Antibody side chains against a 2Fe-2S cluster binding domain

How can an antibody grip a surface crowded with carboxylates, interspersed with basic and nonpolar side chains? Charged groups give up water when buried and need suitable partners in return. That is the problem at this site on the 2Fe-2S iron-sulfur cluster binding domain-containing protein from Heliobacteriaceae.

Target sequence: MIPVTFVTHDGEISVQAAEGTTLLEAGLKNGVDIEYSCKDGRCGVCQVTVLEGEENLSEPDIDEVDELFDRIDDGVRLACKAVILGPVKIRVR

Starting antibody Fv: VH: EVQLVESGGGLVKPGGSLRLSCAASGFTLSDYNMHWVRQTPEKRLEWVATIFMRVNRTYFPDSVKGRFTISRDNAKNSLYLQMNSLRAEDTAVYYCARLGIYETDDGPIVKVVWGQGTTVTVSS VL: DIVMTQTPLSLSVTPGQPASISCKSSQRLLAYDGIYLLNWYLQKPGQSPQLLIYYASNRNSGVPDRFSGSGSGTDFTLKISRVEAEDVGVYYCMQRLQAPKTFGGGTKVEIK

Predicted complex (target, then binder):
Amino acid sequence: MIPVTFVTHDGEISVQAAEGTTLLEAGLKNGVDIEYSCKDGRCGVCQVTVLEGEENLSEPDIDEVDELFDRIDDGVRLACKAVILGPVKIRVR
Amino acid sequence: EVQLVESGGGLVKPGGSLRLSCAASGFTLSDYNMHWVRQTPEKRLEWVATIFMRVNRTYFPDSVKGRFTISRDNAKNSLYLQMNSLRAEDTAVYYCARLGIYETDDGPIVKVVWGQGTTVTVSS
Amino acid sequence: DIVMTQTPLSLSVTPGQPASISCKSSQRLLAYDGIYLLNWYLQKPGQSPQLLIYYASNRNSGVPDRFSGSGSGTDFTLKISRVEAEDVGVYYCMQRLQAPKTFGGGTKVEIK
């Protein structure tokens, strides 16, 4: 189990996620309000910002890069594509 | 400290080719998206290429797509712009740049660095 | 492509007086997280561009507080409250919301 922290406008929500779980799955299972639509990285609705531990997420694939473009430079990821490999702190919306 | 140094500019005839180099120091180039931006003689700035960190994905505006390629050599910590089928409108000072703004718990950290530029002149 | 329109093309300013530069985009520059992806650069004579303002209103480290950025939607403004000799150069806005990244045409600021 891996510690994941979600920062919302109401505060931080700390959860434990299995390695290999996406940020979206971990968030939804634990009541974090992450918007989503397609769940496959094509719509861009599930954008989140990685505040800490970006090296602990799976590398972005071509579809994620094409959707996010320049925002990947700012640490933005698609929660439905980013796989948890270690501790991470995520800002939602 | 953190530096980007371009080289390889020069005079080339229309239809010719040129390869620009950008040597990075003070940071690991493959950890960041890297860009080429050019400045025309009229002082207009134009983005011309992006290469994404850790993945083999590149982006170009339509004005250079199919003629320019961007690559990196991680062992030499260097970025390259290969320019083919050069045209008069490609005449510019070419900058390599790191343009990211990294979000943290304590707010954004600016990671913007520009090189000094290298001049490319395309003229008959 | 997002078109960035900068006005004026040039300013001649008496030292100590304010200056104001407008940048208008052909579409909104708002990102999902409520920030505007609009940067301001200054290129001083003989130098490469340097970042002044990011996210429309945030000053980069080391930028004097006489520089301020504002605006929302499609309309953005850079203000210099008291122009100094070191502020001479060409000012550019840039959008980074989508590819291709595009710049305004530049505003030359000089001292009269």

All structures and outcomes here come from computed predictions of the interface, not from measurement. Binder residues carry H: for the heavy chain or L: for the light chain, target residues have no prefix, and numbering is sequential along each chain. Each step is compared with the parent, the best design so far.

1. Problem: What does H:R54S do in CDR-H2? Solution: It is predicted to be neutral, and the parent stays. H:Arg54 forms a salt bridge with Glu59 in a target loop. Serine still touches Glu59 without pairing with its charge, which suggests that this bridge adds little.

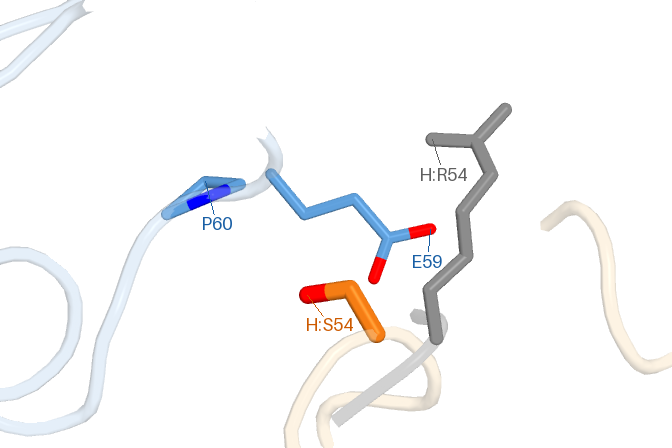
H:R54S is shown near Glu59 and Pro60, with the old side chain gray, the new one orange and target residues blue. In every panel, a dashed line is a polar contact in that particular model; a bond that most other predictions lack is treated as absent in the text.

2. Problem: How does H:R57N fare in the same loop? Solution: The score is about level, so it is not kept. Arginine lies against Ile62 and Val65 and pairs with Asp66 on a target helix, whereas asparagine retains only the Ile62 contact. New packing elsewhere, including L:Lys101 against Asp70, may compensate.

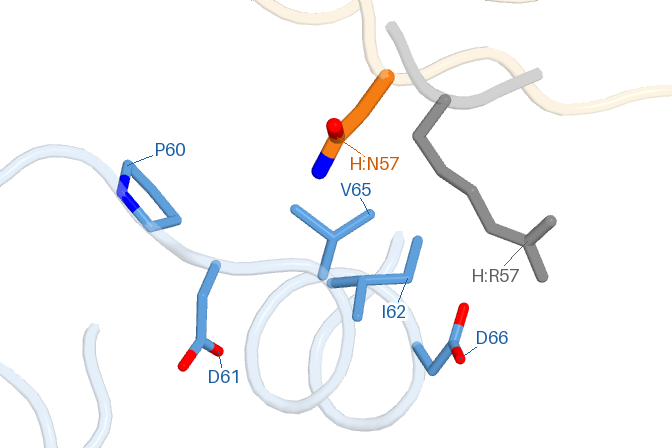
H:R57N is shown with target Ile62, Val65 and Asp66.

3. Problem: What follows from H:F52R + H:L99V + L:K101Q? Solution: The variant is expected to be a far weaker binder and is dropped. In the parent, H:Phe52 rests on Val65 and Phe69, H:Leu99 grazes Asp73, and L:Lys101 touches Phe69 while pairing with Asp70. The variant cannot be placed reliably on the target, so its contacts are unknown. Disruption around Phe69 is plausible, but no single replacement can be blamed.

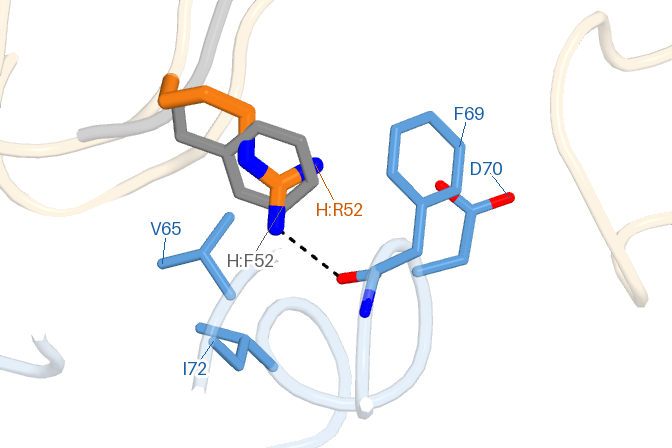
H:F52R is shown with target Val65, Phe69, Asp70 and Ile72.

4. Problem: What is the effect of H:N33H in CDR-H1? Solution: It is computed to be unfavorable, and asparagine stays. H:Asn33 sits against Asp73, and histidine keeps that contact while also reaching Ile72. The ring may fit this helical surface less well, although the contacts alone do not explain the decline.

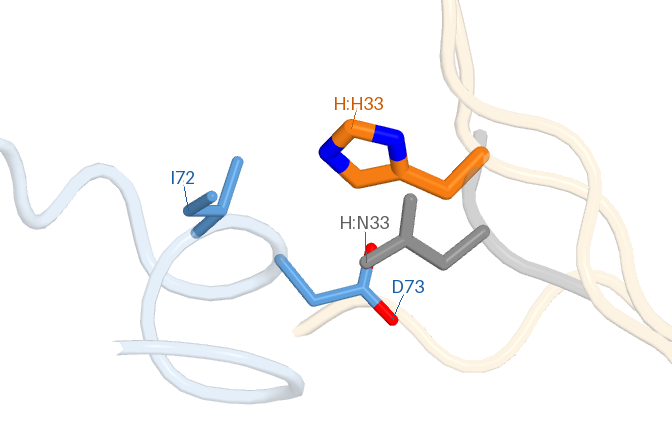
H:N33H is shown beside target Ile72 and Asp73.

5. Problem: How does H:D105A in CDR-H3 compare? Solution: It is expected to enhance affinity and enters the parent. H:Asp105 forms a salt bridge with Lys89 but also lies close to the negative charge of Glu52. Alanine gives up the bridge and rests against Glu52. Relief of repulsion probably outweighs the lost pairing.

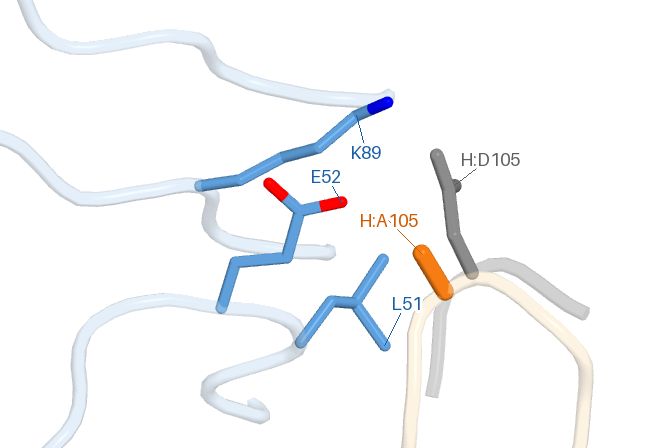
H:D105A is shown with target Leu51, Glu52 and Lys89.

6. Problem: What happens with H:Y102K, also in CDR-H3? Solution: This design is superior by the score and becomes the parent. Tyrosine's hydrogen bond to Glu54 gives way to a lysine salt bridge, and a positive charge plausibly suits this acidic loop. Meanwhile H:Arg54 loses its own bridge to Glu54, H:Asn33 gains a hydrogen bond to Asp70, and L:Asp33 pairs with Arg91, so the benefit may be distributed.

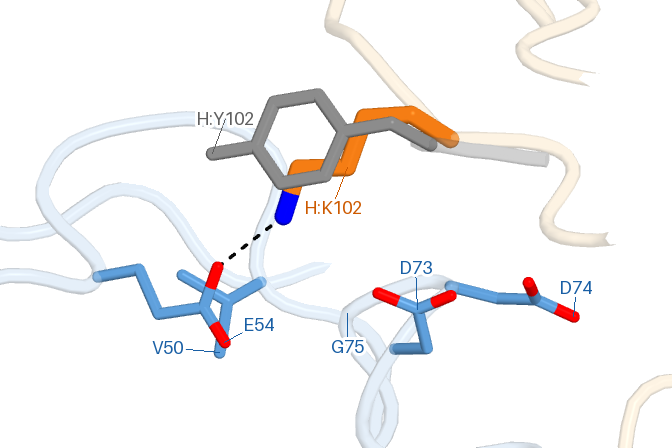
H:Y102K is shown with target Glu54, Asp73 and Asp74.

7. Problem: What does the neighboring replacement H:E103I do? Solution: Predicted affinity hardly changes, and glutamate is retained. Isoleucine loses the salt bridge to Arg91, keeps the Thr49 contact and the backbone hydrogen bond with Asp74, and adds packing against Asp74. That packing may offset the missing charge, or the backbone bond may matter more than either side chain.

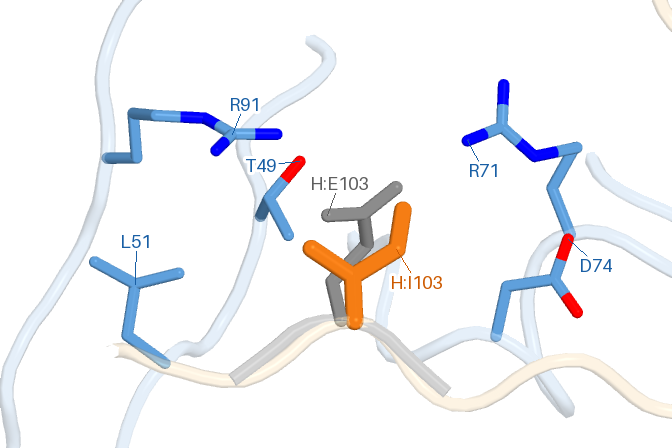
H:E103I is shown with target Thr49, Asp74 and Arg91.

8. Problem: How does the design respond to H:Y32N in CDR-H1? Solution: The replacement is predicted to be neutral and is set aside. H:Tyr32 only brushes Asp73, and asparagine makes no lasting contact, so there seems little to lose. Next door, H:Asn33 trades its hydrogen bond to Asp70 and its backbone bond to Asp73 for a different bond to Asp73.

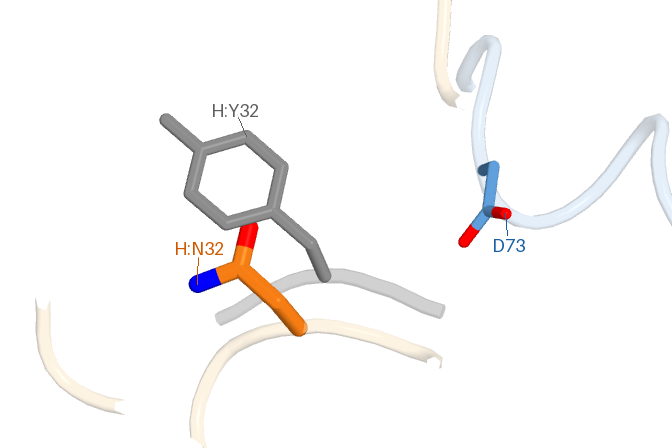
H:Y32N is shown near target Asp73.

9. Problem: What comes of L:L37P in CDR-L1? Solution: It is expected to reduce affinity, so leucine remains. Both residues touch Arg71, but the surroundings shift. Despite some new contacts, L:Asp33 loses its bridge to Arg91, L:Tyr32 leaves Arg93, and H:Asn33 loses its bond to Asp70. Proline restricts the backbone and lacks an amide hydrogen, so it may reshape the loop.

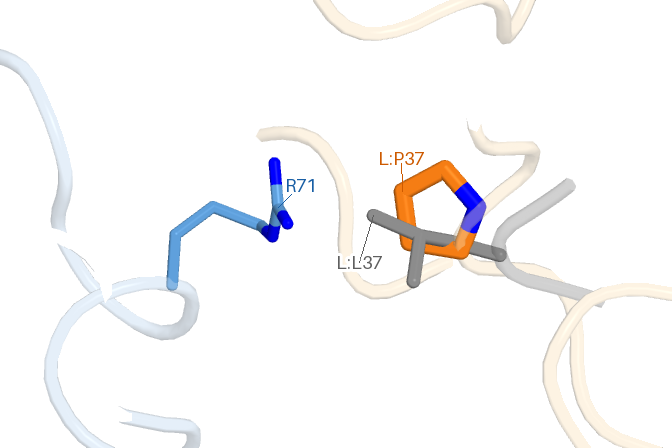
L:L37P is shown beside target Arg71.

10. Problem: Where does H:M53S in CDR-H2 rank? Solution: It is about equal by the score, and the parent stands. Methionine lies against Ile72 and Asp73, while serine scarcely reaches Asp73. The adjacent H:Arg54 gains a bridge to Glu54 and contact with Pro60, perhaps making up the difference.

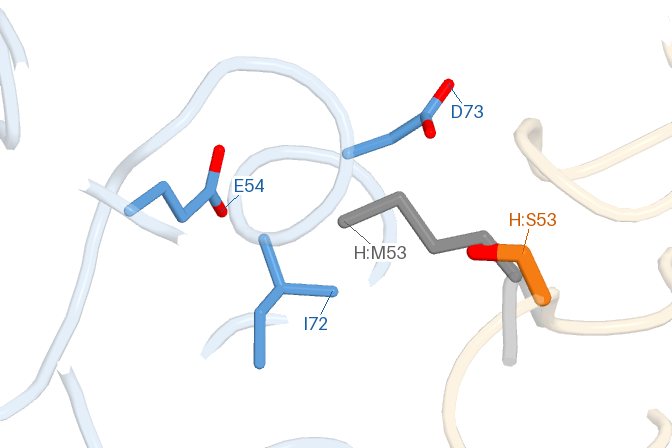
H:M53S is shown with target Glu54, Ile72 and Asp73.

11. Problem: What does H:F52I do? Solution: The computed effect is neutral, and phenylalanine stays. Isoleucine keeps the Val65 contact but loses Phe69, which H:Thr50 now touches. An aromatic ring therefore appears dispensable here, at least when the replacement is nonpolar and a neighbor can cover Phe69.

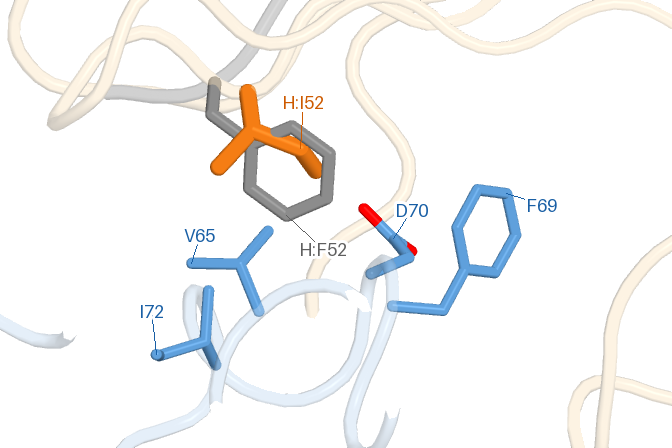
H:F52I is shown with target Val65, Phe69, Asp70 and Ile72.

12. Problem: How does H:Y32P fare? Solution: Expected affinity is much the same, and the replacement is not adopted. Proline, like tyrosine, only skims Asp73, while H:Asn33 shifts a hydrogen bond from Asp70 to Asp73. Together with step 8, this suggests a tolerant position at the edge of the interface.

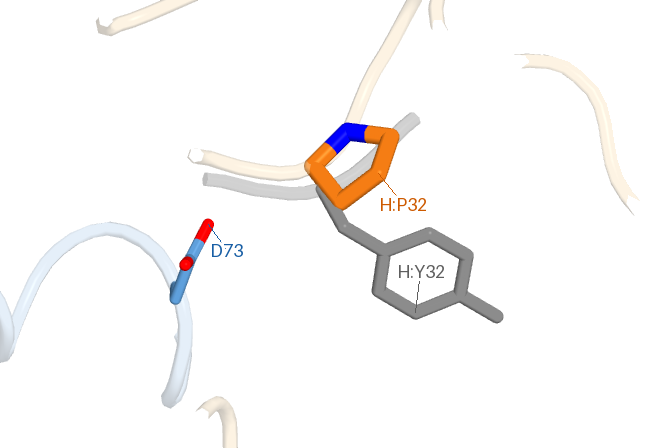
H:Y32P is shown near target Asp73.

13. Problem: What results from H:G100Y + H:A105W + L:A31D? Solution: The combination is predicted to be strongly deleterious and is discarded. H:Gly100 lightly touches Asp73 and Asp74, whereas tyrosine lies against Asp73. Tryptophan extends alanine's Glu52 contact to Val7, Leu51 and Lys89, and L:Asp31 turns a glancing contact with Arg71 into a salt bridge. These gains do not explain the result. Hydrogen bonds from H:Asn33 and H:Ile101 rearrange, so added bulk may strain CDR-H3, but no replacement is tested alone.

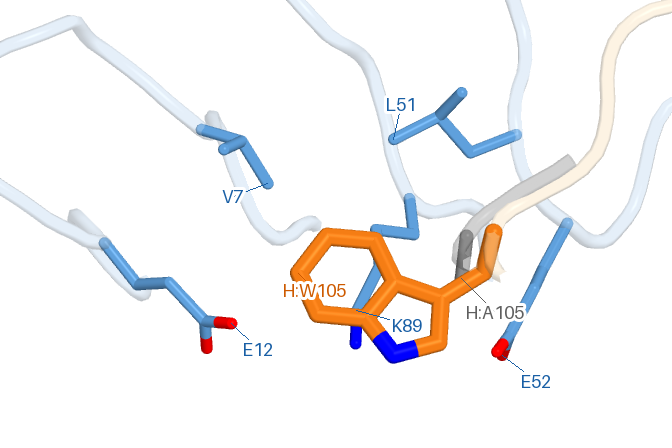
H:A105W is shown with target Val7, Leu51, Glu52 and Lys89.

14. Problem: How does H:T50Q + H:Y59N + L:R96Y compare? Solution: It is inferior by the score, leaving the parent in place. H:Thr50 barely reaches Phe69, while glutamine hydrogen-bonds to Asp70. H:Tyr59 bonds to Asp66 and rests on Asp66 and Phe69, but asparagine only grazes Phe69. In CDR-L3, tyrosine touches Asp70 without arginine's bridges to Asp70 and Asp74. Lost charge pairing, reduced cover of Phe69, or both could be responsible.

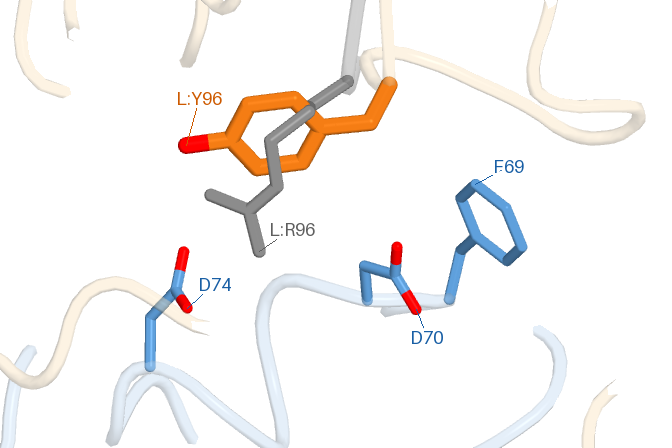
L:R96Y is shown with target Phe69, Asp70 and Asp74.

15. Problem: What is the effect of H:H35N + H:Y59L + H:A105N? Solution: The variant is expected to be a stronger binder, and all three replacements are kept. H:Asn35 lacks histidine's hydrogen bond to Asp70, and H:Leu59 gives up Asp66 while staying against Phe69. Where alanine only touches Glu52, H:Asn105 hydrogen-bonds to Glu52 and Lys89 and pairs its backbone with that of Leu51. A neutral amide both donates and accepts hydrogen bonds, which may suit these opposite charges, though the credit belongs to the combination.

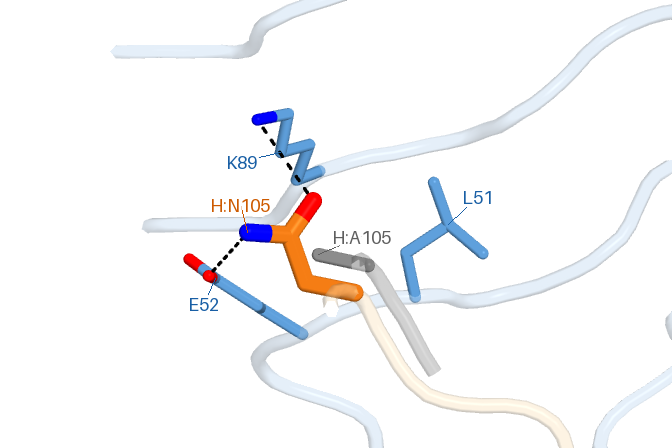
H:A105N is shown with target Leu51, Glu52 and Lys89.

The best design overall comes from step 15 and is far superior to the start by the score, with a confidently predicted interface. Relative to the start, it carries H:H35N + H:Y59L + H:Y102K + H:D105N.

Final sequence: VH: EVQLVESGGGLVKPGGSLRLSCAASGFTLSDYNMNWVRQTPEKRLEWVATIFMRVNRTLFPDSVKGRFTISRDNAKNSLYLQMNSLRAEDTAVYYCARLGIKETNDGPIVKVVWGQGTTVTVSS VL: DIVMTQTPLSLSVTPGQPASISCKSSQRLLAYDGIYLLNWYLQKPGQSPQLLIYYASNRNSGVPDRFSGSGSGTDFTLKISRVEAEDVGVYYCMQRLQAPKTFGGGTKVEIK

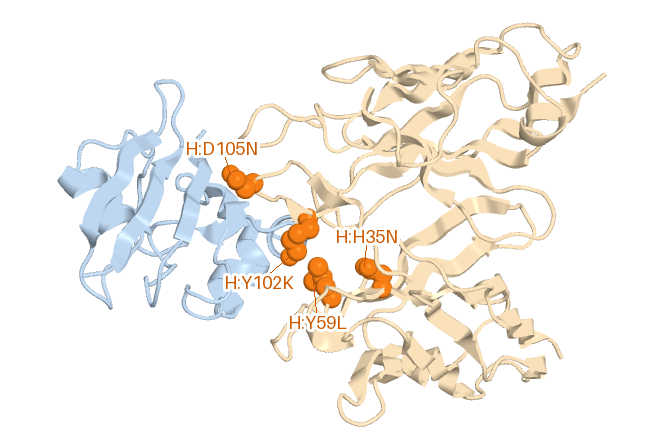
The final complex is shown with the target pale blue, the binder pale orange and side chains that differ from the start as orange spheres.

What does this target want from a binder? The predictions most clearly favor matching local charge along CDR-H3: lysine at H:102 facing Glu54, and a compact, uncharged residue at H:105 beside Glu52 and Lys89. Backbone hydrogen bonds from H:Ile101 and H:Glu103 hold this loop against Asp74.

On the helical surface, the predictions favor nonpolar side chains at H:52 and H:59 around Val65 and Phe69, and asparagine over histidine at H:33. They also appear to favor positive charges at L:96 and L:101 near Asp70, although the evidence for these positions and for H:59 comes only from combinations. In the modelled complex, L:Tyr32 lies on the strand around Thr49 and L:Asp33 pairs with Arg71 and Arg91, but neither is varied.

The predictions disfavor aspartate at H:105 and proline at L:37, and counsel caution with combinations that add bulk to CDR-H3 or strip partners from Phe69 and Asp70. The salt bridges at H:54, H:57 and H:103 can each be lost at little predicted cost, and extra contacts alone do not ensure a better design.